# Sequence changes at the interface of a nanobody and UPF0102 protein DIT45_03595

The surface covered by the binder comprised a helix near the target's amino terminus, the loop preceding it, and two stretches of strand with their adjoining loops. The target was UPF0102 protein DIT45_03595 from Candidatus Acetothermia bacterium, and the binder was a 117-residue nanobody. Every structure and every judgement of binding came from computation, not measurement.

Target sequence: MNKGHRAGQWGEEIACEYLRNQGYEIVERNWHSRFGEVDIIAREGDTLVFVEVKVRTGSGFGGPEAALTARKRARITATARAYLSRVDADLPVRFDFVALIGEKVKLYRDAFQVEEPCSRGC

Starting nanobody: EVQLVESGGGLVQPGGSLRLSCAASGGTSNYWRSGWFRQAPGKEREFVAAILVAIGLTAYADSVKGRFTISADNSKNTAYLQMNSLKPEDTAVYYCAKMDLSLNDDWGQGTLVTVSS

The predicted pose of the binder on its target:
Amino acid sequence: MNKGHRAGQWGEEIACEYLRNQGYEIVERNWHSRFGEVDIIAREGDTLVFVEVKVRTGSGFGGPEAALTARKRARITATARAYLSRVDADLPVRFDFVALIGEKVKLYRDAFQVEEPCSRGC
Amino acid sequence: EVQLVESGGGLVQPGGSLRLSCAASGGTSNYWRSGWFRQAPGKEREFVAAILVAIGLTAYADSVKGRFTISADNSKNTAYLQMNSLKPEDTAVYYCAKMDLSLNDDWGQGTLVTVSS
């Protein structure tokens, strides 16, 4: 019997319920753009939060820096910009990370920040 | 080695109830992480419920919220799925899994639930 997509769905369901218990309001799940995807979009107060979820078994987790590669951060960031444009929102934005490690859930608020390279007007 | 045995399936009328059990043998019952998935004929396996016993967190698929309840009894090394208000669309083979006992998640062989008049 193959596992199928159990770990992905499992982890996101647990993460959403954990975030709700922490006071987040879930807005979207698995939101996709042509630039990438984000696992969870939520609100914490006035802040729009883009959340990536990772499931690990055992003690080998190296923290959000190891789990959020530059490529992954770029995809999440591009997707966040696409989402903000679509909903015509001018809200504070934050990027969080949820890790399911062994028997624990860890929430990393502000797990990475977006650099704003000068690409015009310089 | 952990072995998982699902039980409690059967034929039930719409609106009825069943309680599924997932008994684990050959392992430890501490710090349960377990869940239930189901697969109807011709469909992909779908998530039903999960529990992280260590922090008391439960999660459910939207299609079963309010009708199904997952629980675990560490003293019996067993997880349960109480299914109430059953509907024909709940007909499926139900599988349990226990994530924290292997490098790969372990699956049971499944128990058939049929909801029909």
């Amino acid at each position: 019997m193959n596992k199928g997509h159990r770990a992905g769905q499992w982890g996101e369901e647990i993460a959403c319920e954990y975030l709700r218990n922490q006071g987040y309001e879930i807005v979207e799940r698995n939101w996709h753009s042509r630039f990438g995807e984000v696992d969870i979009i939520a609100r914490e107060g006035d802040t729009l939060v883009f959340v990536e979820v990772k499931v690990r078994t055992g003690s080998g987790f190296g923290g959000p820096e190891a789990a959020l590669t530059a490529r992954k951060r770029a995809r999440i960031t591009a997707t966040a910009r696409a989402y903000l444009s679509r909903v015509d929102a001018d809200l504070p934005v934050r990027f969080d990370f949820v890790a399911l490690i062994g028997e624990k859930v860890k929430l990393y608020r502000d797990a990475f920040q977006v650099e704003e390279p000068c690409s015009r007007g310089c | 080695e952990v072995q998982l045995v699902e039980s409690g399936g059967g034929l039930v009328q719409p609106g009825g109830s069943l309680r599924l059990s997932c008994a684990a043998s050959g392992g430890t019952s501490n710090y349960w992480r377990s869940g239930w998935f189901r697969q109807a004929p011709g469909k992909e396996r779908e998530f039903v419920a999960a529990i992280l016993v260590a922090i008391g967190l439960t999660a459910y698929a939207d299609s079963v919220k309010g009708r199904f309840t997952i629980s675990a009894d560490n003293s019996k090394n067993t997880a349960y799925l109480q299914m109430n208000s059953l509907k024909p669309e709940d007909t499926a083979v139900y599988y349990c899994a226990k994530m924290d006992l292997s490098l790969n998640d372990d699956w049971g062989q499944g128990t058939l639930v049929t909801v029909s008049s």

Residues were numbered sequentially along each chain, without an antibody scheme. A script chose the changes, all in the binder. Each mutant was built on and compared with the reference, the best design up to that point.

## 1. p.Leu101Arg

Leu101, in the binder's CDR3, had no stable contact with the target. The predicted verdict on p.Leu101Arg was improved binding, and the mutant became the reference. The arginine only grazed target Thr57, but binder Trp32 gained packing against target Thr57, Gly102 and Glu103, while binder Leu57 left target Ile14. The benefit may therefore have been indirect.

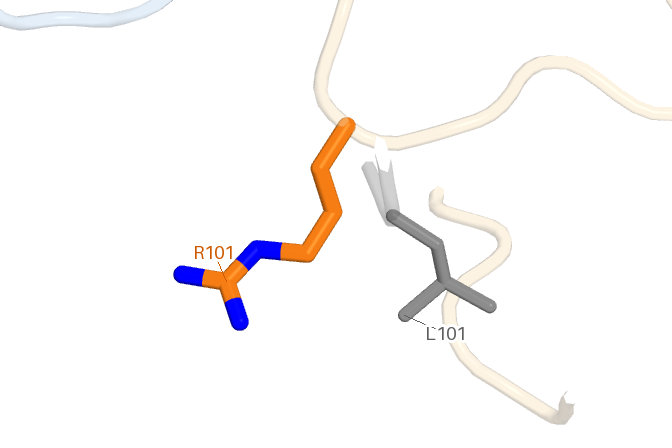
The p.Leu101Arg site, with the old side chain gray and the new one orange; target residues, blue in close-ups, lay too far away to be drawn. The close-ups each come from a single predicted structure, whose polar contacts are dashed; the discussion ignores those that don't recur across predictions.

## 2. p.Leu52Arg and p.Lys98Val

Leu52 in CDR2 rested on target Ile14, and Lys98 in CDR3 brushed target Trp10. In the modelled complex, p.Leu52Arg with p.Lys98Val was strongly affinity-reducing, and the pair was discarded. No reliable pose emerged. An extra charge beside the hydrophobic isoleucine may have been costly, although the two effects could not be separated.

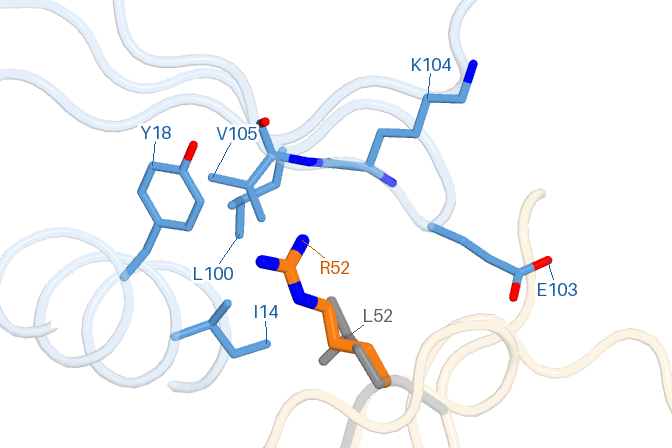
The p.Leu52Arg change, laid onto the earlier pose, with target Ile14, Tyr18, Leu100 and Glu103 to Val105.

## 3. p.Met99Arg

Met99 in CDR3 lay against target Ala7, just before the helix. Predicted binding with p.Met99Arg worsened sharply, so the reference stood. The binder could not be placed with confidence. In this background, a charged group may have been hard to accommodate where the neutral methionine had been.

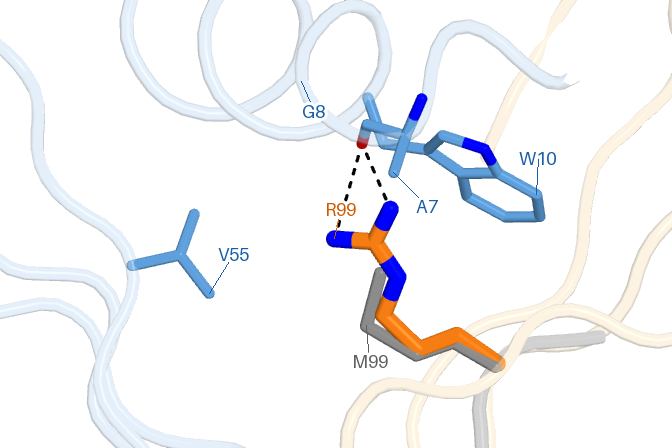
The p.Met99Arg change with target Ala7, Gly8, Trp10 and Val55.

## 4. p.Ser34Phe

Ser34 in CDR1 made only marginal contact with target Trp10. The computed verdict on p.Ser34Phe was greatly reduced binding, and serine was retained. No dependable pose was obtained, but a phenyl ring plausibly needed more room than this position offered.

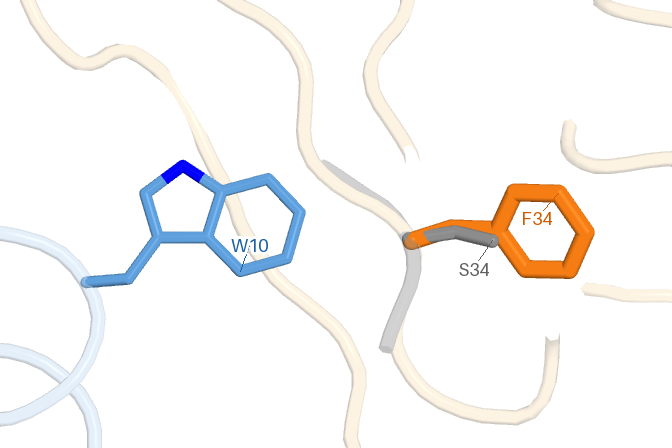
The p.Ser34Phe change beside target Trp10.

## 5. p.Leu52Lys

The change p.Leu52Lys replaced the CDR2 leucine that packed against target Ile14. For the binder in complex with the target, it was predicted to be strongly affinity-reducing and was not kept. The pose was uncertain. Binder Arg33 already touched the same isoleucine, so the lysine may have crowded positive charge onto a nonpolar patch.

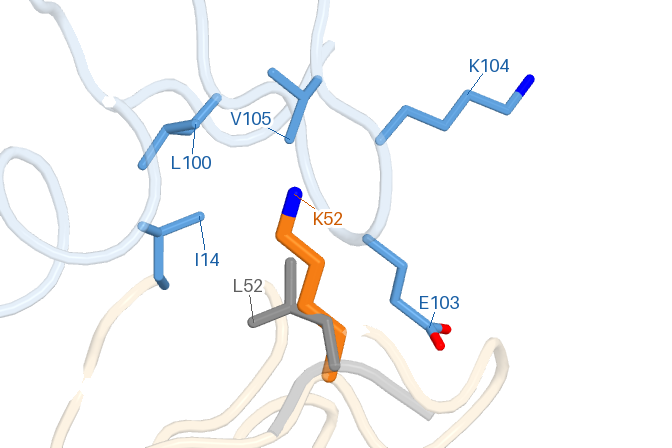
The p.Leu52Lys change, superimposed on the earlier pose, with target Ile14, Leu100 and Glu103 to Val105.

## 6. p.Ala54Val, p.Ile55Thr and p.Leu57Gln

In CDR2, Ala54, Ile55 and Leu57 contacted target Glu103, Val105 and Tyr18, respectively. Modelled binding with p.Ala54Val, p.Ile55Thr and p.Leu57Gln worsened greatly, and the set was dropped. The complex had no trustworthy arrangement. Polar groups facing the target's valine and tyrosine may have weakened hydrophobic packing, but no single change could be blamed.

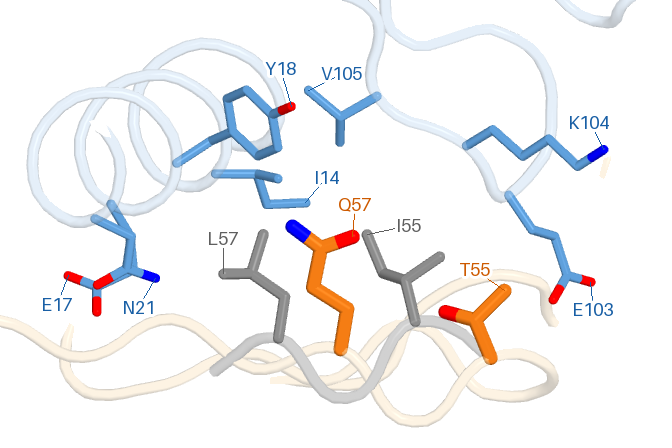
The p.Leu57Gln and p.Ile55Thr changes with target residues including Ile14, Glu17, Tyr18 and Val105.

## 7. p.Asp105Val

Asp105 in CDR3 lay against target Arg6. The predicted verdict on p.Asp105Val was reduced binding, and aspartate stayed. Without a reliable pose the cause remained open, though a short, branched, wholly nonpolar side chain may have suited this polar loop poorly.

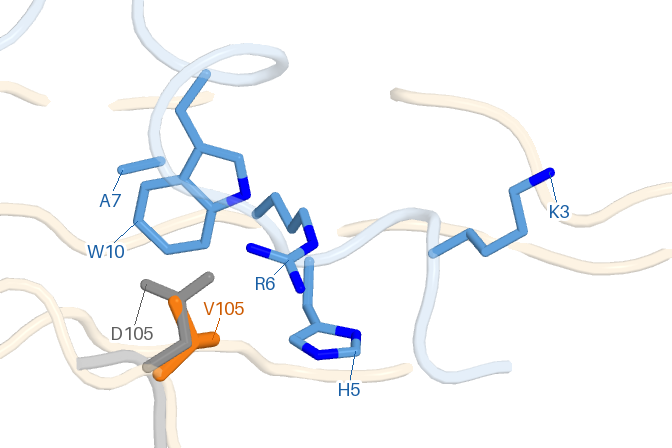
The p.Asp105Val change with target Lys3, His5, Arg6, Ala7 and Trp10.

## 8. p.Trp32Leu

Trp32 in CDR1 covered target Thr57, Gly102 and Glu103. In the computed complex, p.Trp32Leu was affinity-neutral, leaving the reference unchanged. Leucine lost the threonine contact but still reached the glycine and glutamate, which suggested that a smaller hydrophobic side chain was sufficient on this loop.

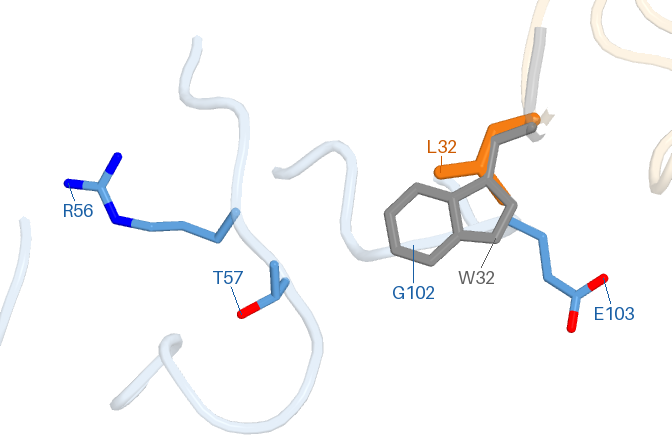
The p.Trp32Leu change with target Arg56, Thr57, Gly102 and Glu103.

## 9. p.Ala54Phe, p.Ile55Leu and p.Ala97Glu

Ala54 and Ile55 in CDR2 touched target Glu103 and Val105, respectively, while Ala97 in CDR3 met target Trp10. Predicted binding with p.Ala54Phe, p.Ile55Leu and p.Ala97Glu worsened markedly, and none was carried forward. No credible pose was found. Burying a carboxylate against the tryptophan was one likely penalty, and added bulk in CDR2 was another.

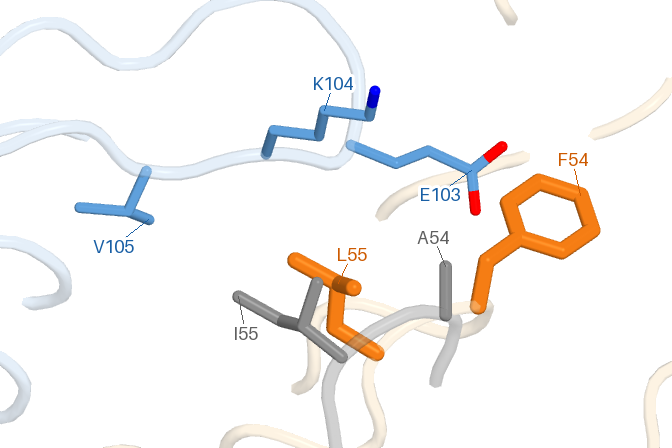
The p.Ile55Leu and p.Ala54Phe changes, laid onto the earlier pose, with target Glu103, Lys104 and Val105.

## 10. p.Arg33Leu

Arg33 in CDR1 packed against target Trp10, Ile14 and Leu100 and hydrogen-bonded to the backbone of target Gly102. The modelled verdict on p.Arg33Leu was unchanged binding, so the reference remained. Leucine kept only the tryptophan and isoleucine contacts, and binder Ile55 left target Val105. Target Glu103, however, gained packing from binder Leu52 and a salt bridge with binder Arg101, which may have offset the losses.

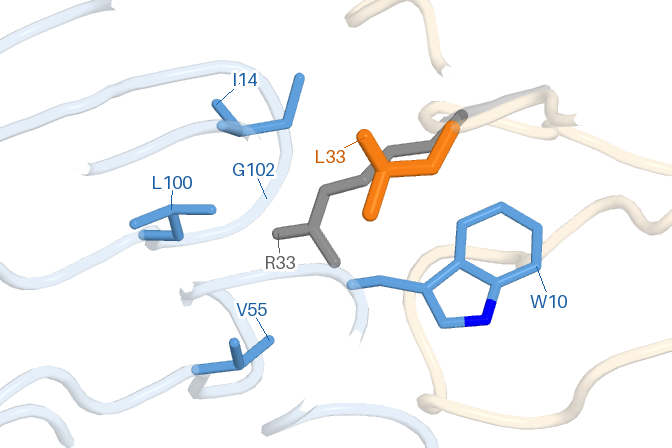
The p.Arg33Leu change with target Trp10, Ile14, Val55, Leu100 and Gly102.

## 11. p.Ser34Leu, p.Gly35Asn and p.Leu57Met

Ser34 and Gly35 in CDR1 skimmed target Trp10, and Leu57 in CDR2 rested on target Tyr18. Together, p.Ser34Leu, p.Gly35Asn and p.Leu57Met were predicted to be strongly affinity-reducing and were set aside. The binder's placement was unresolved. As with p.Ser34Phe, enlarging small residues near the tryptophan may have caused crowding, although this mutant did not isolate that effect.

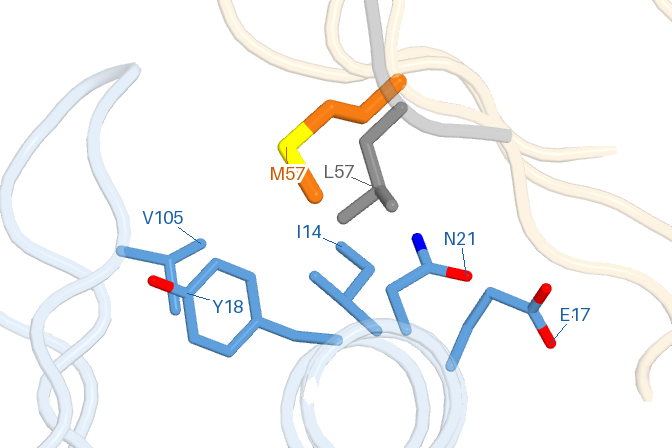
The p.Leu57Met change, superimposed on the earlier pose, with target Ile14, Glu17, Tyr18, Asn21 and Val105.

## 12. p.Arg101Asn and p.Asn104Arg

In CDR3, Arg101 lightly touched target Thr57, as Asn104 did target Lys3. Computed binding with p.Arg101Asn and p.Asn104Arg held, and the reference was retained. The new asparagine still grazed the threonine, while the new arginine found no lasting partner. Both positions appeared peripheral in this background.

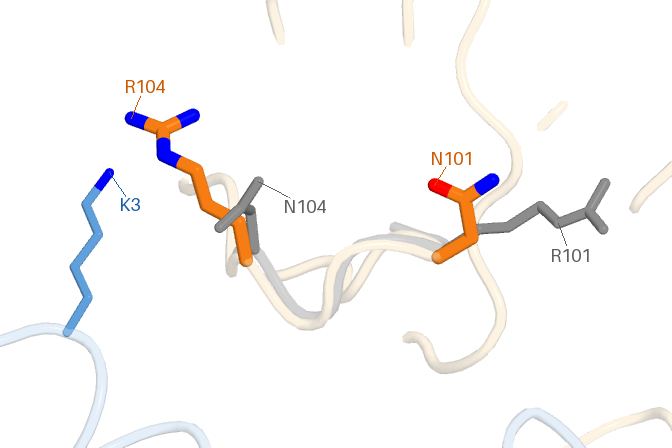
The p.Asn104Arg and p.Arg101Asn changes with target Lys3.

## 13. p.Arg33Leu and p.Asp105Tyr

Arg33 in CDR1 contacted target Trp10, Ile14, Leu100 and the Gly102 backbone, and Asp105 in CDR3 met target Arg6. The predicted verdict on p.Arg33Leu with p.Asp105Tyr was unchanged binding, and neither was adopted. Leucine again kept target Trp10 and Ile14, while tyrosine lay against target His5 and Trp10. Binder Ala59 shifted from target Glu17 to Glu13 and Ile14, and binder Arg101 reached target Glu103, but packing on target Thr57 and Val105 was lost. Gains and losses apparently balanced, and binder position 105 did not seem to require a negative charge.

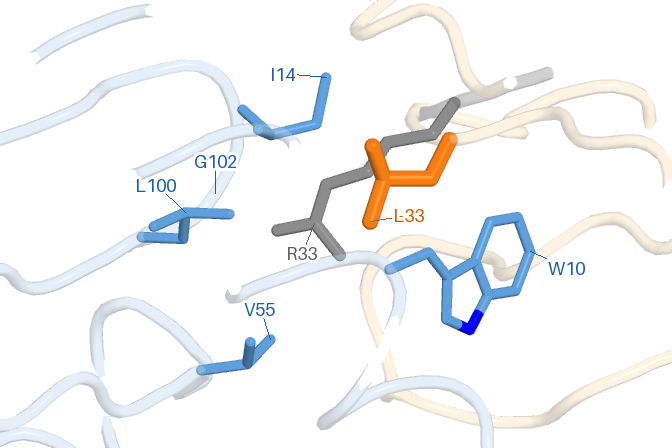
The p.Arg33Leu change among target Trp10, Ile14, Val55, Leu100 and Gly102.

## 14. p.Arg33Met, p.Leu52Lys and p.Met99Arg

This mutant combined p.Arg33Met, p.Leu52Lys and p.Met99Arg, one in each CDR. Binder Arg33 had packed against target Trp10, Ile14 and Leu100 and bonded to the Gly102 backbone, while binder Leu52 and Met99 had touched target Ile14 and Ala7, respectively. In the modelled complex, the combination was affinity-enhancing, and it became the reference.

Binder Met33 kept only target Trp10. Binder Lys52 took over the hydrogen bond to target Gly102 and lay along target Ile14, Glu103, Lys104 and Val105. Binder Arg99 hydrogen-bonded to the backbone of target Ala7 and packed against the tryptophan. Binder Phe47, Leu57 and Ala59 gained target Gln9, Ile14 and Glu13, respectively, while binder Ile55 left target Val105 and binder Ala59 left target Glu17.

Both p.Leu52Lys and p.Met99Arg had greatly weakened predicted binding on their own. Removing binder Arg33 plausibly relieved crowding and charge repulsion and freed a backbone acceptor for the lysine. The gain belonged to the combination.

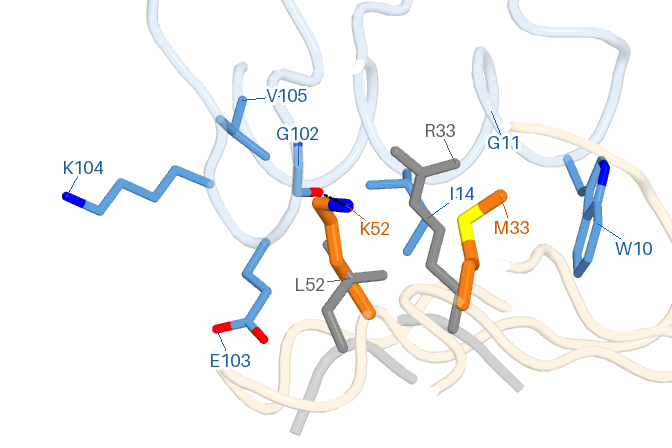
The p.Leu52Lys and p.Arg33Met changes with target Trp10, Gly11, Ile14 and Gly102 to Val105.

## 15. p.Ala59Pro, p.Ala97Ile and p.Arg99Gly

Ala59 in CDR2 sat on target Glu13 and Ile14. In CDR3, Ala97 and Arg99 touched target Trp10, the arginine also bonding to target Ala7. Predicted binding with p.Ala59Pro, p.Ala97Ile and p.Arg99Gly worsened greatly, and the set was rejected. Proline added target Glu17 and isoleucine kept the tryptophan contact, but glycine lost the hydrogen bond and scarcely reached the ring. That loss was a plausible, unisolated cause, despite new contacts from binder Ile55 to target Val105 and binder Asp105 to target Trp10.

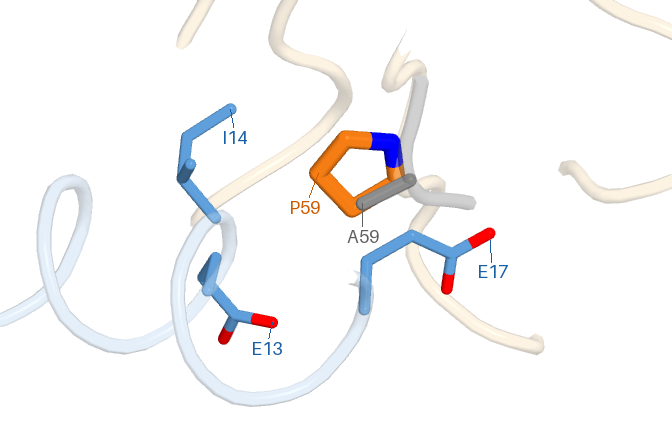
The p.Ala59Pro change with target Glu13, Ile14 and Glu17.

## 16. p.Arg101Lys and p.Leu103Tyr

In CDR3, Arg101 brushed target Thr57, and Leu103 nestled against target Val55, Arg56 and Thr57. The computed verdict on p.Arg101Lys with p.Leu103Tyr was greatly reduced binding, so the reference stood. Lysine had no stable partner, and tyrosine exchanged the threonine contact for a hydrogen bond to the target Gly102 backbone. Binder Asp105 bonded to target Trp10, but binder Trp32 and Phe47 lost target Thr57 and Gln9, respectively. The larger ring may have disturbed the fit, although these contacts did not explain so large a decline.

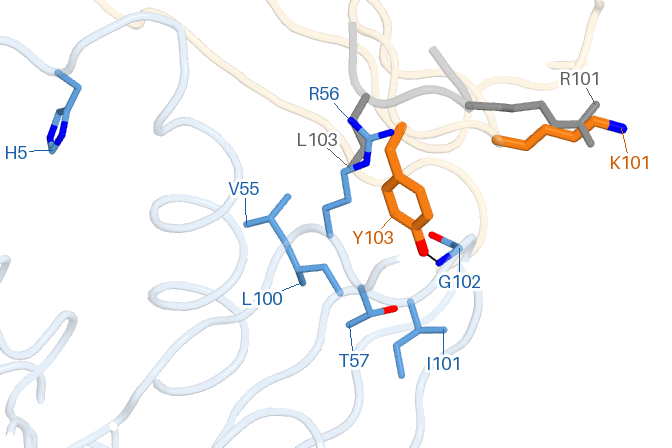
The p.Leu103Tyr and p.Arg101Lys changes with target residues including Val55, Arg56, Thr57 and Gly102.

## 17. p.Lys52Ala, p.Leu57Phe and p.Leu103Val

In CDR2, Lys52 spanned target Ile14 and Gly102 to Val105, and Leu57 covered target Ile14, Glu17 and Tyr18. Leu103 in CDR3 met target Val55 to Thr57. The combination of p.Lys52Ala, p.Leu57Phe and p.Leu103Val was predicted to be strongly affinity-reducing and was discarded. No reliable pose remained. Alanine could not supply the lysine's hydrogen bond, and reshaping both leucine sites may have compounded the loss.

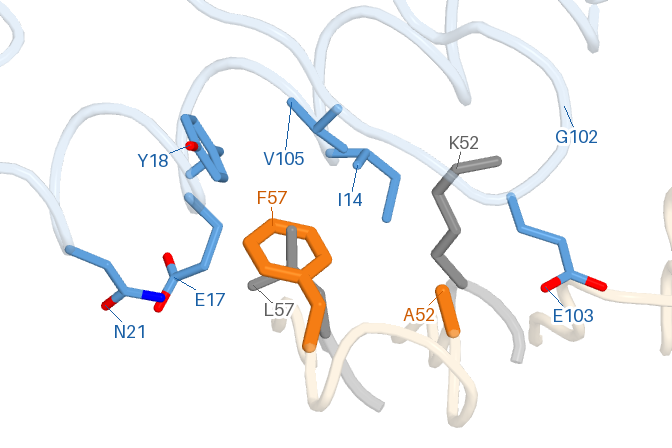
The p.Leu57Phe and p.Lys52Ala changes with target residues including Ile14, Glu17, Tyr18 and Gly102.

## 18. p.Trp32Leu and p.Ala54Val

Trp32 in CDR1 lay over target Thr57, Gly102 and Glu103, and Ala54 in CDR2 touched the same glutamate. Modelled binding with p.Trp32Leu and p.Ala54Val improved, and both entered the reference. Leucine gave up only the threonine, while valine kept the glutamate contact. Since p.Trp32Leu had been neutral earlier, valine may have fitted this loop more snugly, but the background had changed and neither could take sole credit.

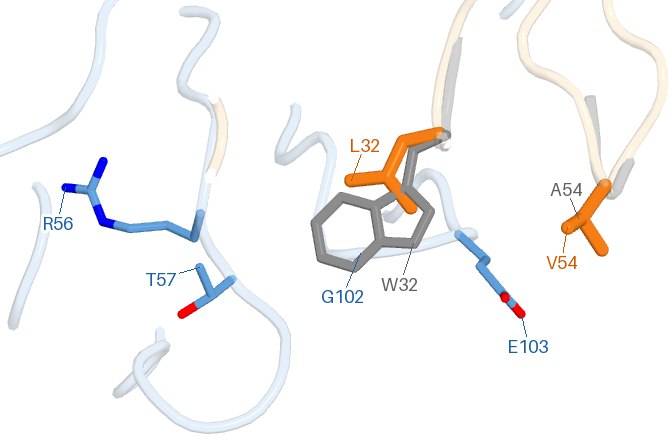
The p.Trp32Leu and p.Ala54Val changes with target Arg56, Thr57, Gly102 and Glu103.

## 19. p.Ile55Val

Ile55 in CDR2 made only glancing contact with target Glu103 and Val105. The predicted verdict on p.Ile55Val was unchanged binding, and isoleucine was retained. Valine grazed the glutamate alone, suggesting that the missing methyl group had contributed little.

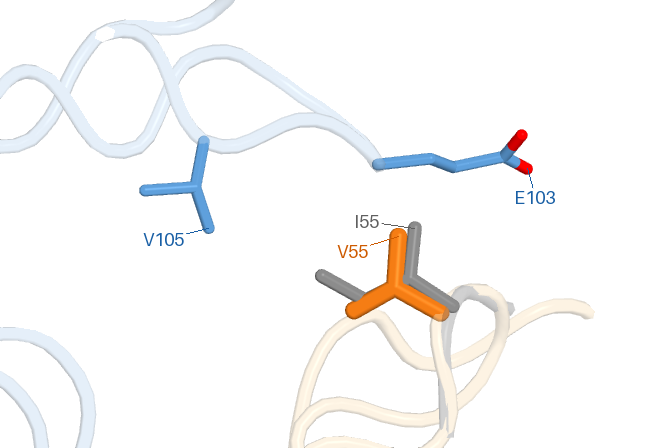
The p.Ile55Val change with target Glu103 and Val105.

## The final design and the target's preferences

Mutant 18 was the best design overall, with a confidently modelled interface and far better predicted binding than the start. It carried p.Trp32Leu, p.Arg33Met, p.Leu52Lys, p.Ala54Val, p.Met99Arg and p.Leu101Arg.

Final nanobody: EVQLVESGGGLVQPGGSLRLSCAASGGTSNYLMSGWFRQAPGKEREFVAAIKVVIGLTAYADSVKGRFTISADNSKNTAYLQMNSLKPEDTAVYYCAKRDRSLNDDWGQGTLVTVSS

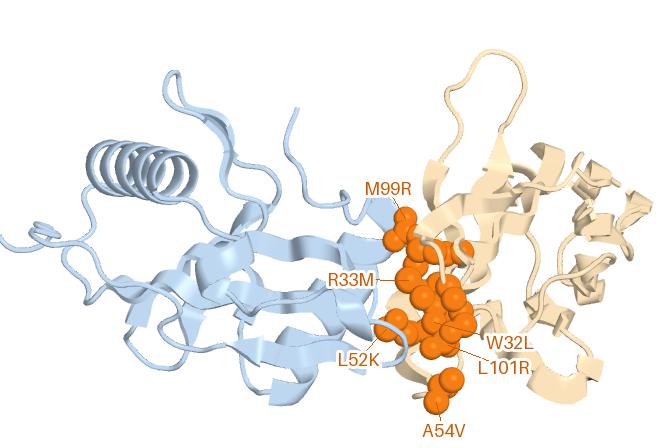
The whole final complex, with the target pale blue, the binder pale orange and side chains differing from the start as orange spheres.

The predictions favored largely hydrophobic cover for the target helix. Binder Met33, Phe37, Phe47, Ala50 and Ala97 surrounded target Trp10, joined by binder Arg99 and Asp105, while binder Ala50, Leu57 and Ala59 covered target Ile14. Long hydrogen-bond donors, binder Lys52 and Arg99, reached the target backbone at Gly102 and Ala7, but were favored only when introduced together with methionine in place of binder Arg33.

Around this core, the models favored moderately sized aliphatic side chains: binder Leu32 and Val54 against target Glu103, and binder Leu103 against target His5 and Val55 to Thr57. Binder Arg101 formed a salt bridge with target Glu103 in the final model. Binder position 55 tolerated valine, and position 105 tolerated tyrosine but not valine.

The predictions argued against bulk at binder position 34 and against positive charge at 52 or 99 while Arg33 remained. Less certainly, because the changes came in groups, they disfavored shortening binder Lys52 or Arg99, enlarging or charging binder Ala97, and replacing the binder's leucines at 57 and 103.